# Side chains at the interface of a minibinder and Replication protein P

The starting design is a 78-residue minibinder modelled against Replication protein P, which it meets with three helices and a C-terminal loop. Every structure here is computed rather than measured, and each effect comes from comparing predicted interfaces.

Target sequence: MKSVAVVTTGLWAKVQSGQYIEKEQALPQEVQAELNRETAAVINGLFRQLRAIFPAWKQAWPDVSAYKAAKKEWLQAFLEAGLRSLDQLQFGLMGARQSGRDFVPAPGVFIAWCTPTAEMLGLPTLSAAHREACRNAHPCMAGRARWSHDAVWHTAKECGFESLNKLEESLSLKLFERNYTITVRRLIEGLPLQKMPLALPERAEGRRTPEIGNRALADMRAIRSGAARHA

Starting binder: SDDALRRLARFLDDAEPFMRRLPPEERRRFLIIIYIIIKRFQRRADDDGRRILRRLFFQLLFLYFAYGDDDGDVIDPD

Here is the predicted structure of the unmutated complex.
Amino acid sequence: MKSVAVVTTGLWAKVQSGQYIEKEQALPQEVQAELNRETAAVINGLFRQLRAIFPAWKQAWPDVSAYKAAKKEWLQAFLEAGLRSLDQLQFGLMGARQSGRDFVPAPGVFIAWCTPTAEMLGLPTLSAAHREACRNAHPCMAGRARWSHDAVWHTAKECGFESLNKLEESLSLKLFERNYTITVRRLIEGLPLQKMPLALPERAEGRRTPEIGNRALADMRAIRSGAARHA
Amino acid sequence: SDDALRRLARFLDDAEPFMRRLPPEERRRFLIIIYIIIKRFQRRADDDGRRILRRLFFQLLFLYFAYGDDDGDVIDPD
Repeated sequence: MKSVAVVTTGLWAKVQSGQYIEKEQALPQEVQAELNRETAAVINGLFRQLRAIFPAWKQAWPDVSAYKAAKKEWLQAFLEAGLRSLDQLQFGLMGARQSGRDFVPAPGVFIAWCTPTAEMLGLPTLSAAHREACRNAHPCMAGRARWSHDAVWHTAKECGFESLNKLEESLSLKLFERNYTITVRRLIEGLPLQKMPLALPERAEGRRTPEIGNRALADMRAIRSGAARHA
Repeated sequence: SDDALRRLARFLDDAEPFMRRLPPEERRRFLIIIYIIIKRFQRRADDDGRRILRRLFFQLLFLYFAYGDDDGDVIDPD
């Protein structure tokens, strides 16, 4: 089976050279119908929610022609603004519900609502994240670091721990800010981030209570066995 | 893998200007081919791959609607 890289490279080369994209092989009608249904479900679902949120929506979209034209214009605005995920639309809808408006806003207003704040994402501020990353990047913290969020870890890894340790603070902050901005954009788009490591328990303090740990494990096993019997 | 899916996402971002120059039938055909590629890889994606494919899928739908001329199934009867 061809890899994604091989297939996309071949397709891209044909597009760039102006070569004809194959027309002799009919694409399955079932696939096209499925894509049409999925597209309709997403687009019409979004606009039904907008009509439910903005009770005076008919002022903007008084007839089918105006409504269809609005869908096209809004989706074009989404593409130009780089909106490309359901997560971004859900933030936009939350902003719309909280706006208190009766009338449908311009698409640019909705698009602005599609950009959540760091607080809404559960993220530390830039300055707090930078301090955490610099502290945790020190070699003495290996295996002990506590990370507050995957975004801080991902950003620290993208910066490079040595850079965070060695650069003068203003340069370190600039490097971190650039990477944090990119990382937050990835998070907003629902793209995966590197998973932060869990901090290891302190060995010196935890060694004196192995019976407590073993007891907790035995209790957990008893709970699972009891649940299976009741089920 | 994740790297191949990231390249597919960048490919789709870069392809939009070229799609504008294609006849409408060829634009539609191109997007249907991308849809088939996305579905082919969904069956074996891990959690990270599924997130990338989900983002690609919505990007594809937005392009398909924005550059499509077919308004049949996207008309809301309400």

The binder's first two helices lie against the target's N-terminal region, with helix 2 reaching target Val31 and Leu35. Helix 3 lays a row of aromatic and leucine side chains on a largely hydrophobic surface that includes target Val42, Leu75, Leu79 and Leu86. Salt bridges lie around the edges. Each mutant is made from and compared with the running best, initially this design.

## The charged rim and the core of helix 3

The first mutant combines Y35F, R54D and D76N. Binder Tyr35 packs on target Val31, Glu34 and Leu35 and hydrogen-bonds to Glu34 and Glu38. Binder Arg54 grazes target Leu86, while Asp76 forms salt bridges with target Arg48 and Arg51. The mutant underperforms badly in silico. Phe35 still packs but has no hydroxyl to offer, and neutral Asn76 loses both bridges. Asp54's new pairing with target Arg221 and Arg224 apparently cannot compensate, though the cost cannot be assigned to one change.

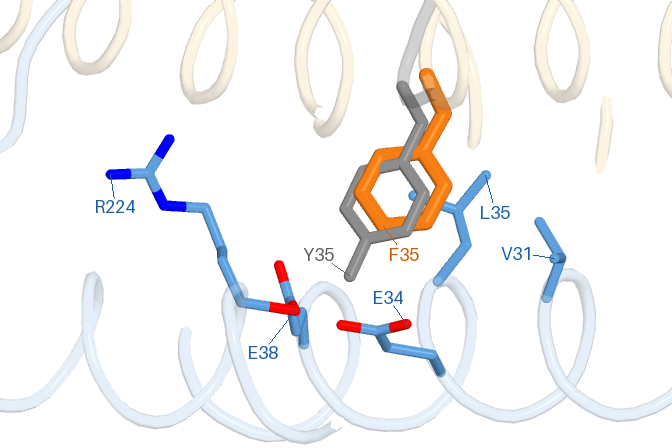
Y35F with target Val31, Glu34, Leu35 and Glu38, showing the old side chain in gray, the new one in orange and target residues in blue. The close-ups each come from a single predicted structure, whose polar contacts are dashed; the discussion ignores those that don't recur across predictions.

I33V and R55Q come next. Binder Ile33 rests on target Leu11 and Leu27. Binder Arg55 lies against target Arg84 and Leu191 and forms a salt bridge with Glu189. The pair is predicted to diminish binding sharply. Val33 only brushes target Gln25, and Gln55 reduces the bridge to a hydrogen bond. Removing a positive charge from beside target Arg84 may not repay these losses.

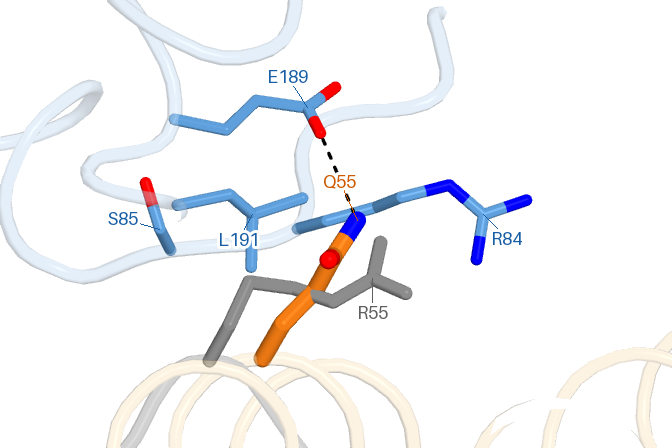
R55Q with target Arg84, Ser85, Glu189 and Leu191.

F62H and L63D alter neighbors on helix 3. Binder Phe62 sits among target Leu75, Leu83, Arg84 and Leu89, and binder Leu63 touches target Leu79. Predicted binding falls steeply. No reliable pose emerges, so new contacts cannot be read. A polar ring and a carboxylate probably suit this leucine-rich patch poorly, since they would shed water without finding polar partners.

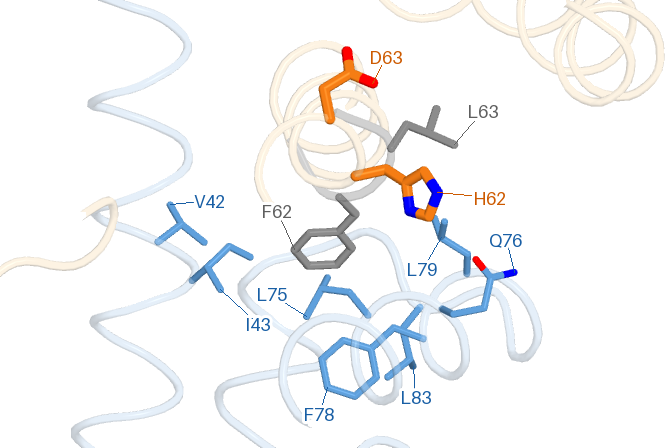
F62H and L63D laid onto the earlier design's pose, with target Leu75, Phe78, Leu79 and Leu83.

## Helix 2, the tail and the flanks of helix 3

Another mutant pairs R29Q with I75A. Binder Arg29 hydrogen-bonds to the backbone of target Glu22 and Gln25 and packs on Lys23 and Leu27. Ile75, in the binder's tail, skims target Asn44, Lys68 and Lys71. This mutant outperforms in silico and becomes the running best, carrying both changes forward. Gln29 keeps only the Leu27 contact, and Ala75 touches little, so local contacts do not explain the gain. Small adjustments elsewhere may help: binder Glu16 now hydrogen-bonds to target Gln76, and binder Phe62 reaches target Leu79.

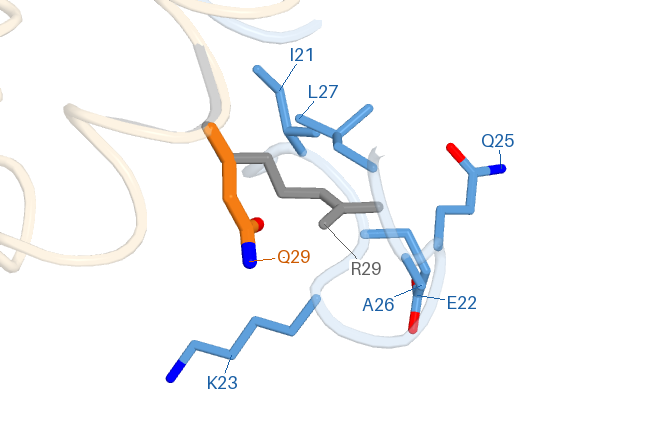
R29Q with target Glu22, Lys23, Gln25 and Leu27.

I32A is then combined with I33V and R55Q. Binder Ile32 packs on target Leu27 and Gln32, Ile33 now has no steady partner, and Arg55 still pairs with target Glu189. The result is a large drop in predicted binding. Ala32 scarcely reaches the target, Val33 meets target Tyr20, and Gln55 again offers only a hydrogen bond. Lost packing and a lost charge pair may both contribute.

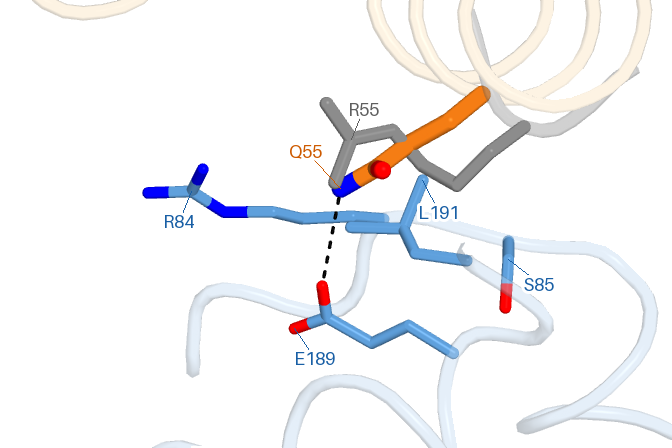
R55Q with target Arg84, Ser85, Glu189 and Leu191.

L22M, F41H and Y64R affect three separate sites. Binder Leu22 touches target Tyr20, and binder Phe41 touches target Val4. Binder Tyr64 lies on target Leu35, Asn36 and Thr39, hydrogen-bonding to Asn36. In silico, the mutant underperforms by a wide margin. Met22 and His41 keep their partners, whereas Arg64 hydrogen-bonds to both Asn36 and Thr39 but stops packing on Thr39. A flexible, charged chain may be a poor substitute for the ring, although that change is not isolated.

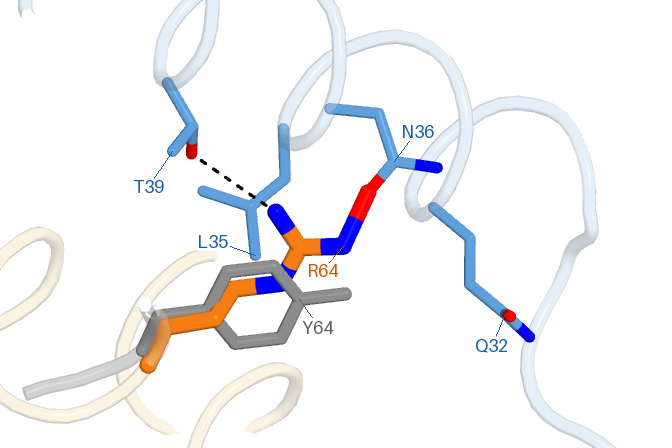
Y64R with target Gln32, Leu35, Asn36 and Thr39.

I33V and R55Q are now applied to the running best with Ile32 intact. Binder Ile33 has no steady contact, while Arg55 packs on target Arg84, Ser85 and Leu191 and bridges to Glu189. These changes are predicted to diminish binding. Val33 hardly touches the target and Gln55 gives up the bridge, making position 55 the likelier cause. The loss is milder than when I32A accompanies them, which suggests that Ile32's bulk also counts.

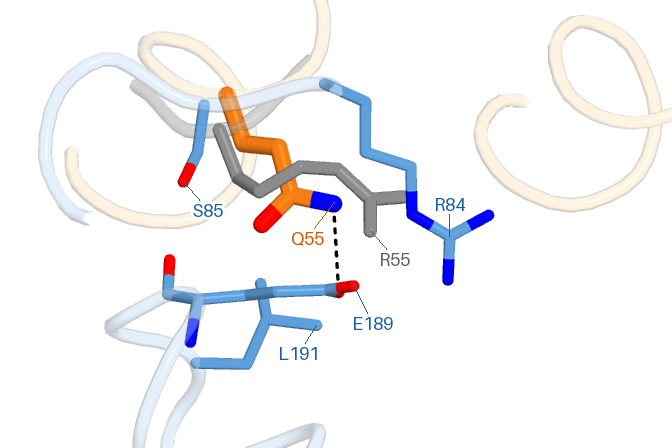
R55Q with target Arg84, Ser85, Glu189 and Leu191.

D13N, I32T and Y64F involve all three helices. Binder Asp13 forms a salt bridge with target Arg84, Ile32 contacts target Leu27 and Gln32, and Tyr64 hydrogen-bonds to target Asn36. The mutant underperforms heavily in silico, and its pose shifts. Asn13 retains just a hydrogen bond to Arg84, and Thr32 still packs but brings a hydroxyl near target Leu27 and Val31. Phe64 loses both the Asn36 bond and the Thr39 contact. Any of these could contribute.

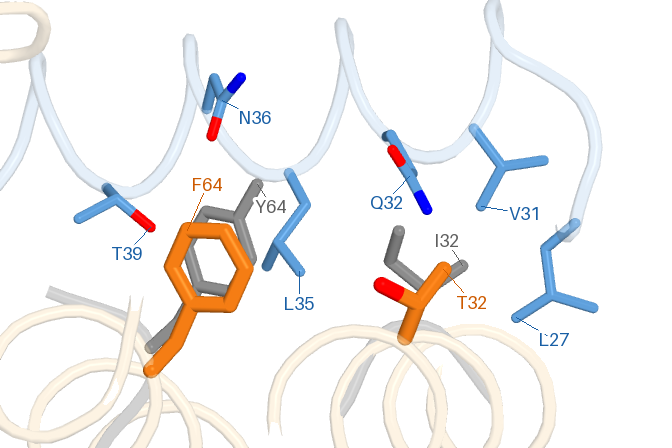
Y64F and I32T with target Leu27, Val31, Gln32, Leu35, Asn36 and Thr39.

E25D and Y35F both fall on helix 2. Binder Glu25 has no steady target contact, while Tyr35 hydrogen-bonds to target Glu34 and Glu38. Together the changes diminish predicted binding. Asp25 also makes no contact, and Phe35 keeps most of the packing without either bond. The missing hydroxyl may matter in this background, but aspartate, a poorer helix former than glutamate, could also act indirectly.

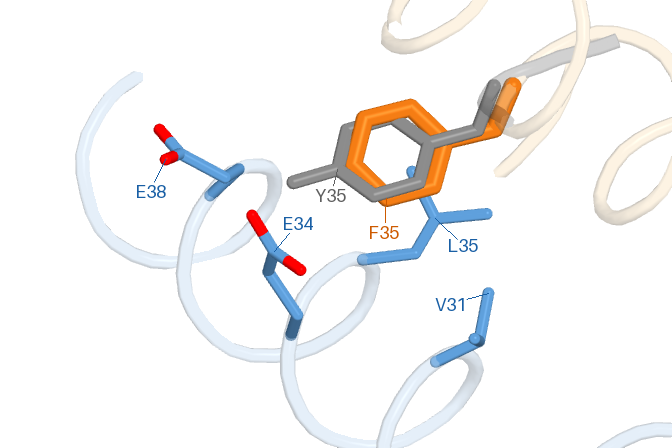
Y35F with target Val31, Glu34, Leu35 and Glu38.

D48T, R54W and F58Y follow along helix 3. Binder Asp48 packs on target Pro192, Arg54 now pairs with target Asp87, and Phe58 lies on target Val42 and Leu86. A severe loss of binding is predicted. Thr48 draws away from Pro192, and Trp54 trades the salt bridge for packing on target Arg224 and Ala228. Tyr58 keeps its contacts but finds no hydrogen bond. An unpaired hydroxyl on a hydrophobic patch and the missing bridge are both plausible costs.

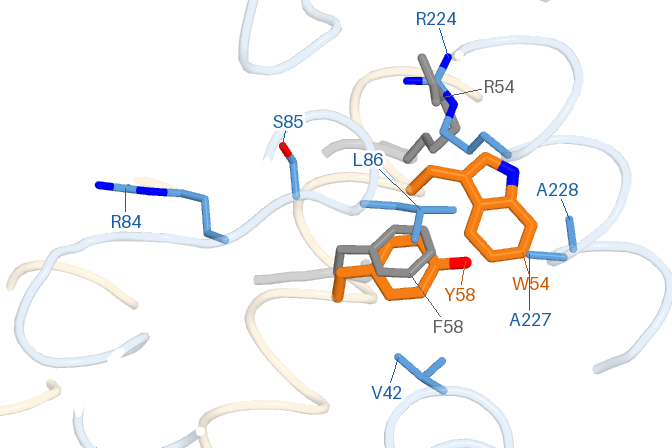
F58Y and R54W with target Val42, Leu86, Arg224 and Ala228.

In the mutant carrying R40Q and Q59R, the replaced binder residues are Arg40, which has no steady partner, and Gln59, which packs on target Arg84. It underperforms greatly in silico. Gln40 likewise makes no steady contact, whereas Arg59 packs on target Leu79 and brings its positive charge close to Arg84. Repulsion there is the likeliest explanation.

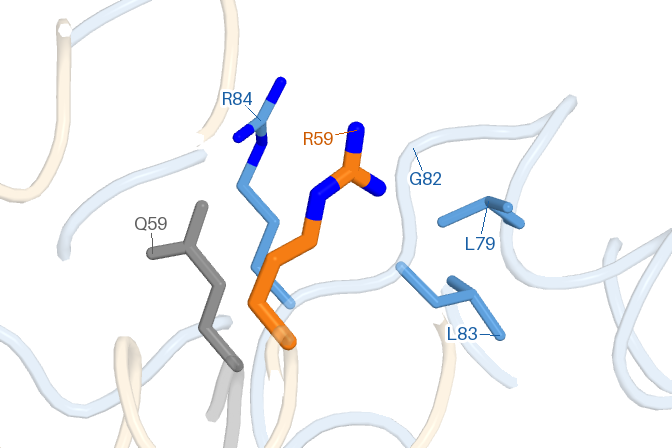
Q59R with target Leu79, Gly82, Leu83 and Arg84.

## The target's N-terminal region and leucine patch

E16D and I37F are tested together. Binder Glu16 hydrogen-bonds to target Gln76, and binder Ile37 packs on target Leu11. The combination is predicted to diminish binding. Asp16, one methylene shorter, loses its partner, and Phe37 only grazes target Leu11 and Tyr20 despite its size. Reach and shape seem to matter even when charge or hydrophobicity is conserved.

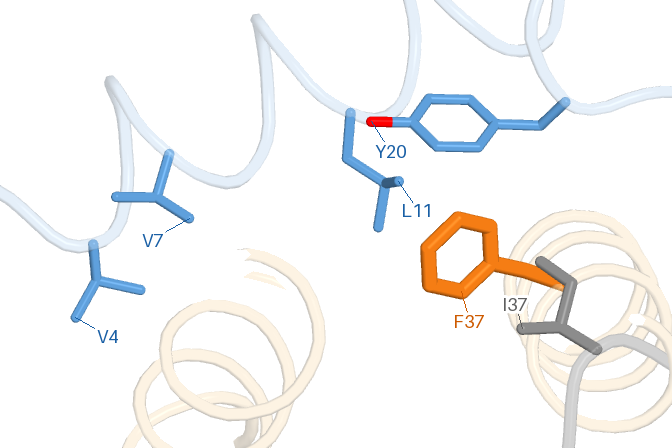
I37F with target Val4, Val7, Leu11 and Tyr20.

Q29R, which restores the original arginine, is joined by F41L and A66V. Binder Gln29 touches target Leu27, Phe41 touches target Val4, and Ala66 just brushes target Gln76 and Leu79. This mutant is predicted to boost binding, and it becomes the running best with all three changes. Neither Arg29 nor Leu41 holds a steady contact, but Val66 packs on target Leu75, Gln76 and Leu79. Fuller coverage of the leucine patch is an attractive explanation, though A66V is not tested alone.

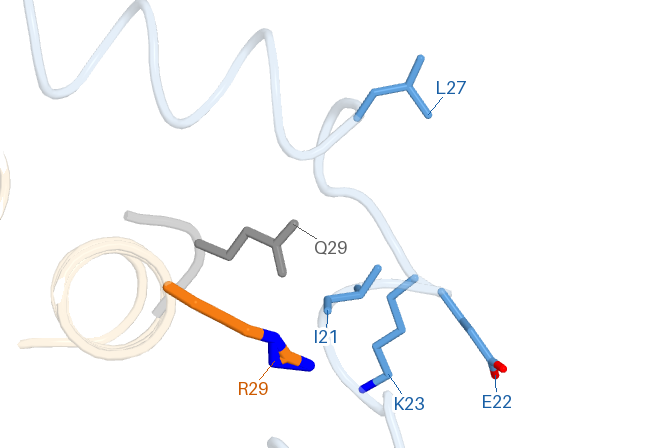
Q29R with target Ile21, Glu22, Lys23 and Leu27.

On this background, Y35F is paired with F62L. Binder Tyr35 still bonds to target Glu34 and Glu38, and Phe62 contacts target Leu75, Leu79, Leu83, Arg84 and Leu89. Predicted binding is essentially unchanged, so the running best stays. The pose shifts, Phe35 loses the hydrogen bonds, and Leu62 settles on target Leu75, Phe78 and Leu79. Position 62 appears to need hydrophobic character more than an aromatic ring.

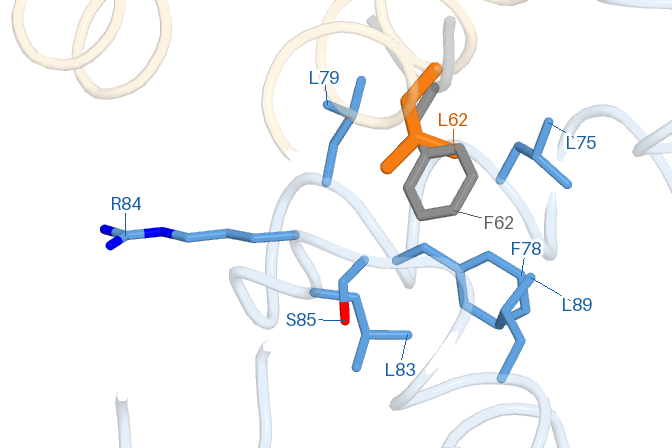
F62L with target Leu75, Phe78, Leu79, Leu83 and Leu89.

## The interface edges at Glu34, Tyr20 and Pro192 of the target

Y35F next accompanies I52Y. Binder Tyr35 has its bonds to the target glutamates, and Ile52 packs on target Leu191 and Pro192. The mutant performs on a par with the running best in silico and is not adopted. Phe35 keeps its packing on target Val31, Glu34 and Leu35, while Tyr52 retains the Leu191 contact. This edge seems to accept a larger side chain without rewarding it.

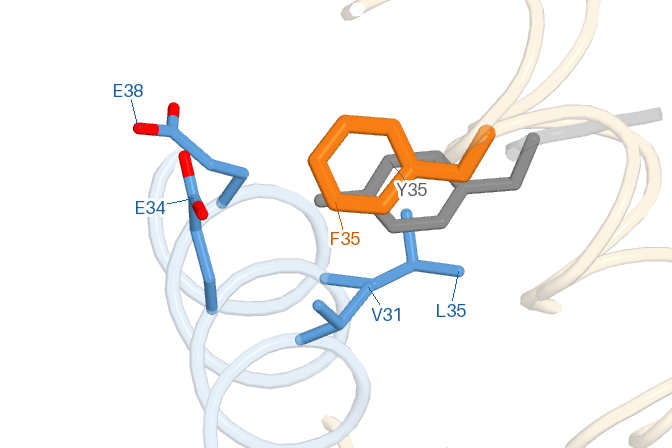
Y35F with target Val31, Glu34, Leu35 and Glu38.

Y35F is also combined with R40Q. Binder Tyr35 bonds to target Glu34 and Glu38, and Arg40 now lies on target Tyr20. No appreciable change in binding is predicted, and neither change is kept. Phe35 again packs without hydrogen bonds, and Gln40 barely reaches target Val4 and Val7. The Tyr35 hydroxyl thus looks dispensable in this background, so the earlier losses with Y35F may reflect its companion changes or a different fit.

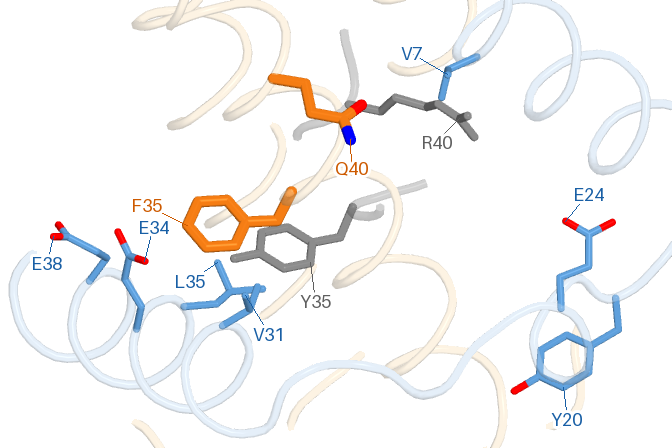
Y35F and R40Q with target Val7, Tyr20, Val31, Glu34, Leu35 and Glu38.

I33V and R40Q replace binder Ile33, now packed on target Trp12 and Val15, and Arg40, which touches target Tyr20. In silico the mutant is roughly level with the running best, which stands. Val33 packs on target Leu11 and Leu27 instead, and Gln40 has no steady partner. This tolerance supports, without proving, the inference that R55Q and Q59R drive the earlier losses involving these changes.

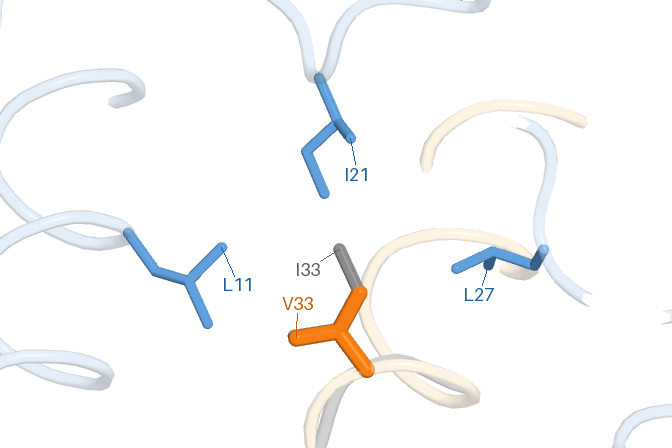
I33V with the old binder laid onto the new pose, beside target Leu11, Ile21 and Leu27.

I52A and D73N alter binder Ile52, which covers target Leu191 and Pro192, and Asp73, which has no steady contact. The mutant underperforms in silico, and its pose shifts. Ala52 barely touches Leu191, Asn73 makes no steady contact, and binder Arg54 loses its bridge to target Asp87. Since tyrosine is tolerated at position 52, alanine is probably too small to hold this edge.

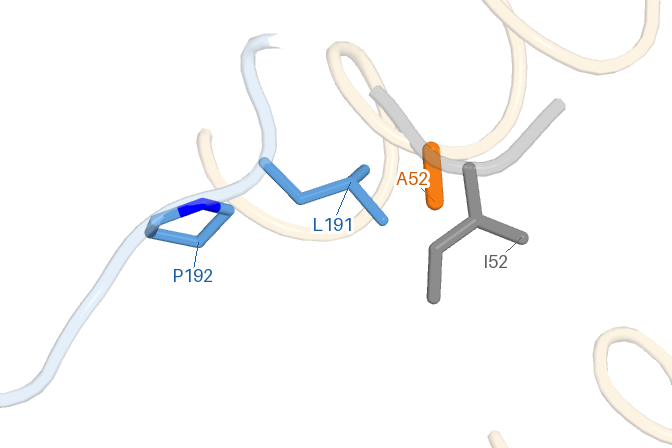
I52A with target Leu191 and Pro192.

## What the target asks of a binder

The best design overall is the mutant made with Q29R, F41L and A66V. It outperforms the starting design in silico and has a confidently predicted interface. With Arg29 restored, its net changes are F41L, A66V and I75A.

Final binder: SDDALRRLARFLDDAEPFMRRLPPEERRRFLIIIYIIIKRLQRRADDDGRRILRRLFFQLLFLYFVYGDDDGDVADPD

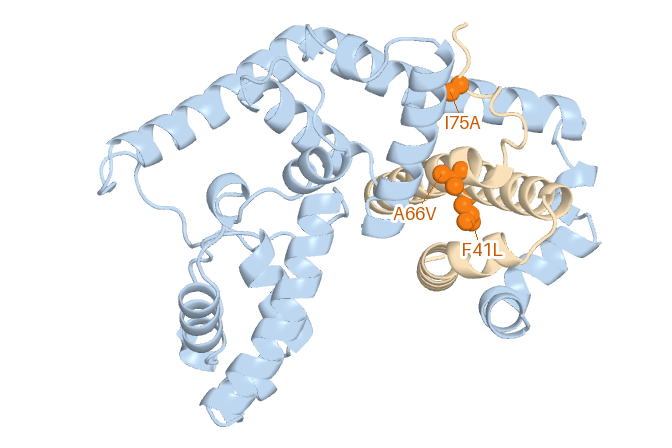
The final complex, with the target in pale blue, the binder in pale orange and side chains that differ from the start as orange spheres.

The predictions favor a hydrophobic face on binder helix 3. Phe58, Leu61, Phe62, Leu63, Phe65 and Val66 cover the target surface formed by Val42, Ile43, Leu75, Leu79 and Leu86, with leucine an apparent alternative at binder position 62. Binder Tyr64 supplies both a ring and a hydrogen bond at target Asn36. The binder also appears to need isoleucine-like bulk at position 32, a sizeable side chain at 52 and a ring at 35, where the hydroxyl is optional in the final background. Positions 33 and 40 accept valine and glutamine.

Around this core, the predictions favor keeping binder Arg55 with target Glu189, binder Arg54 with target Asp87, binder Asp13 with target Arg84, and binder Glu16 within reach of target Gln76. They disfavor polar or charged groups on the hydrophobic face, a positive charge at binder position 59, and alanine at 32 or 52. Because the changes are tested in combination, these preferences remain inferences from computed complexes.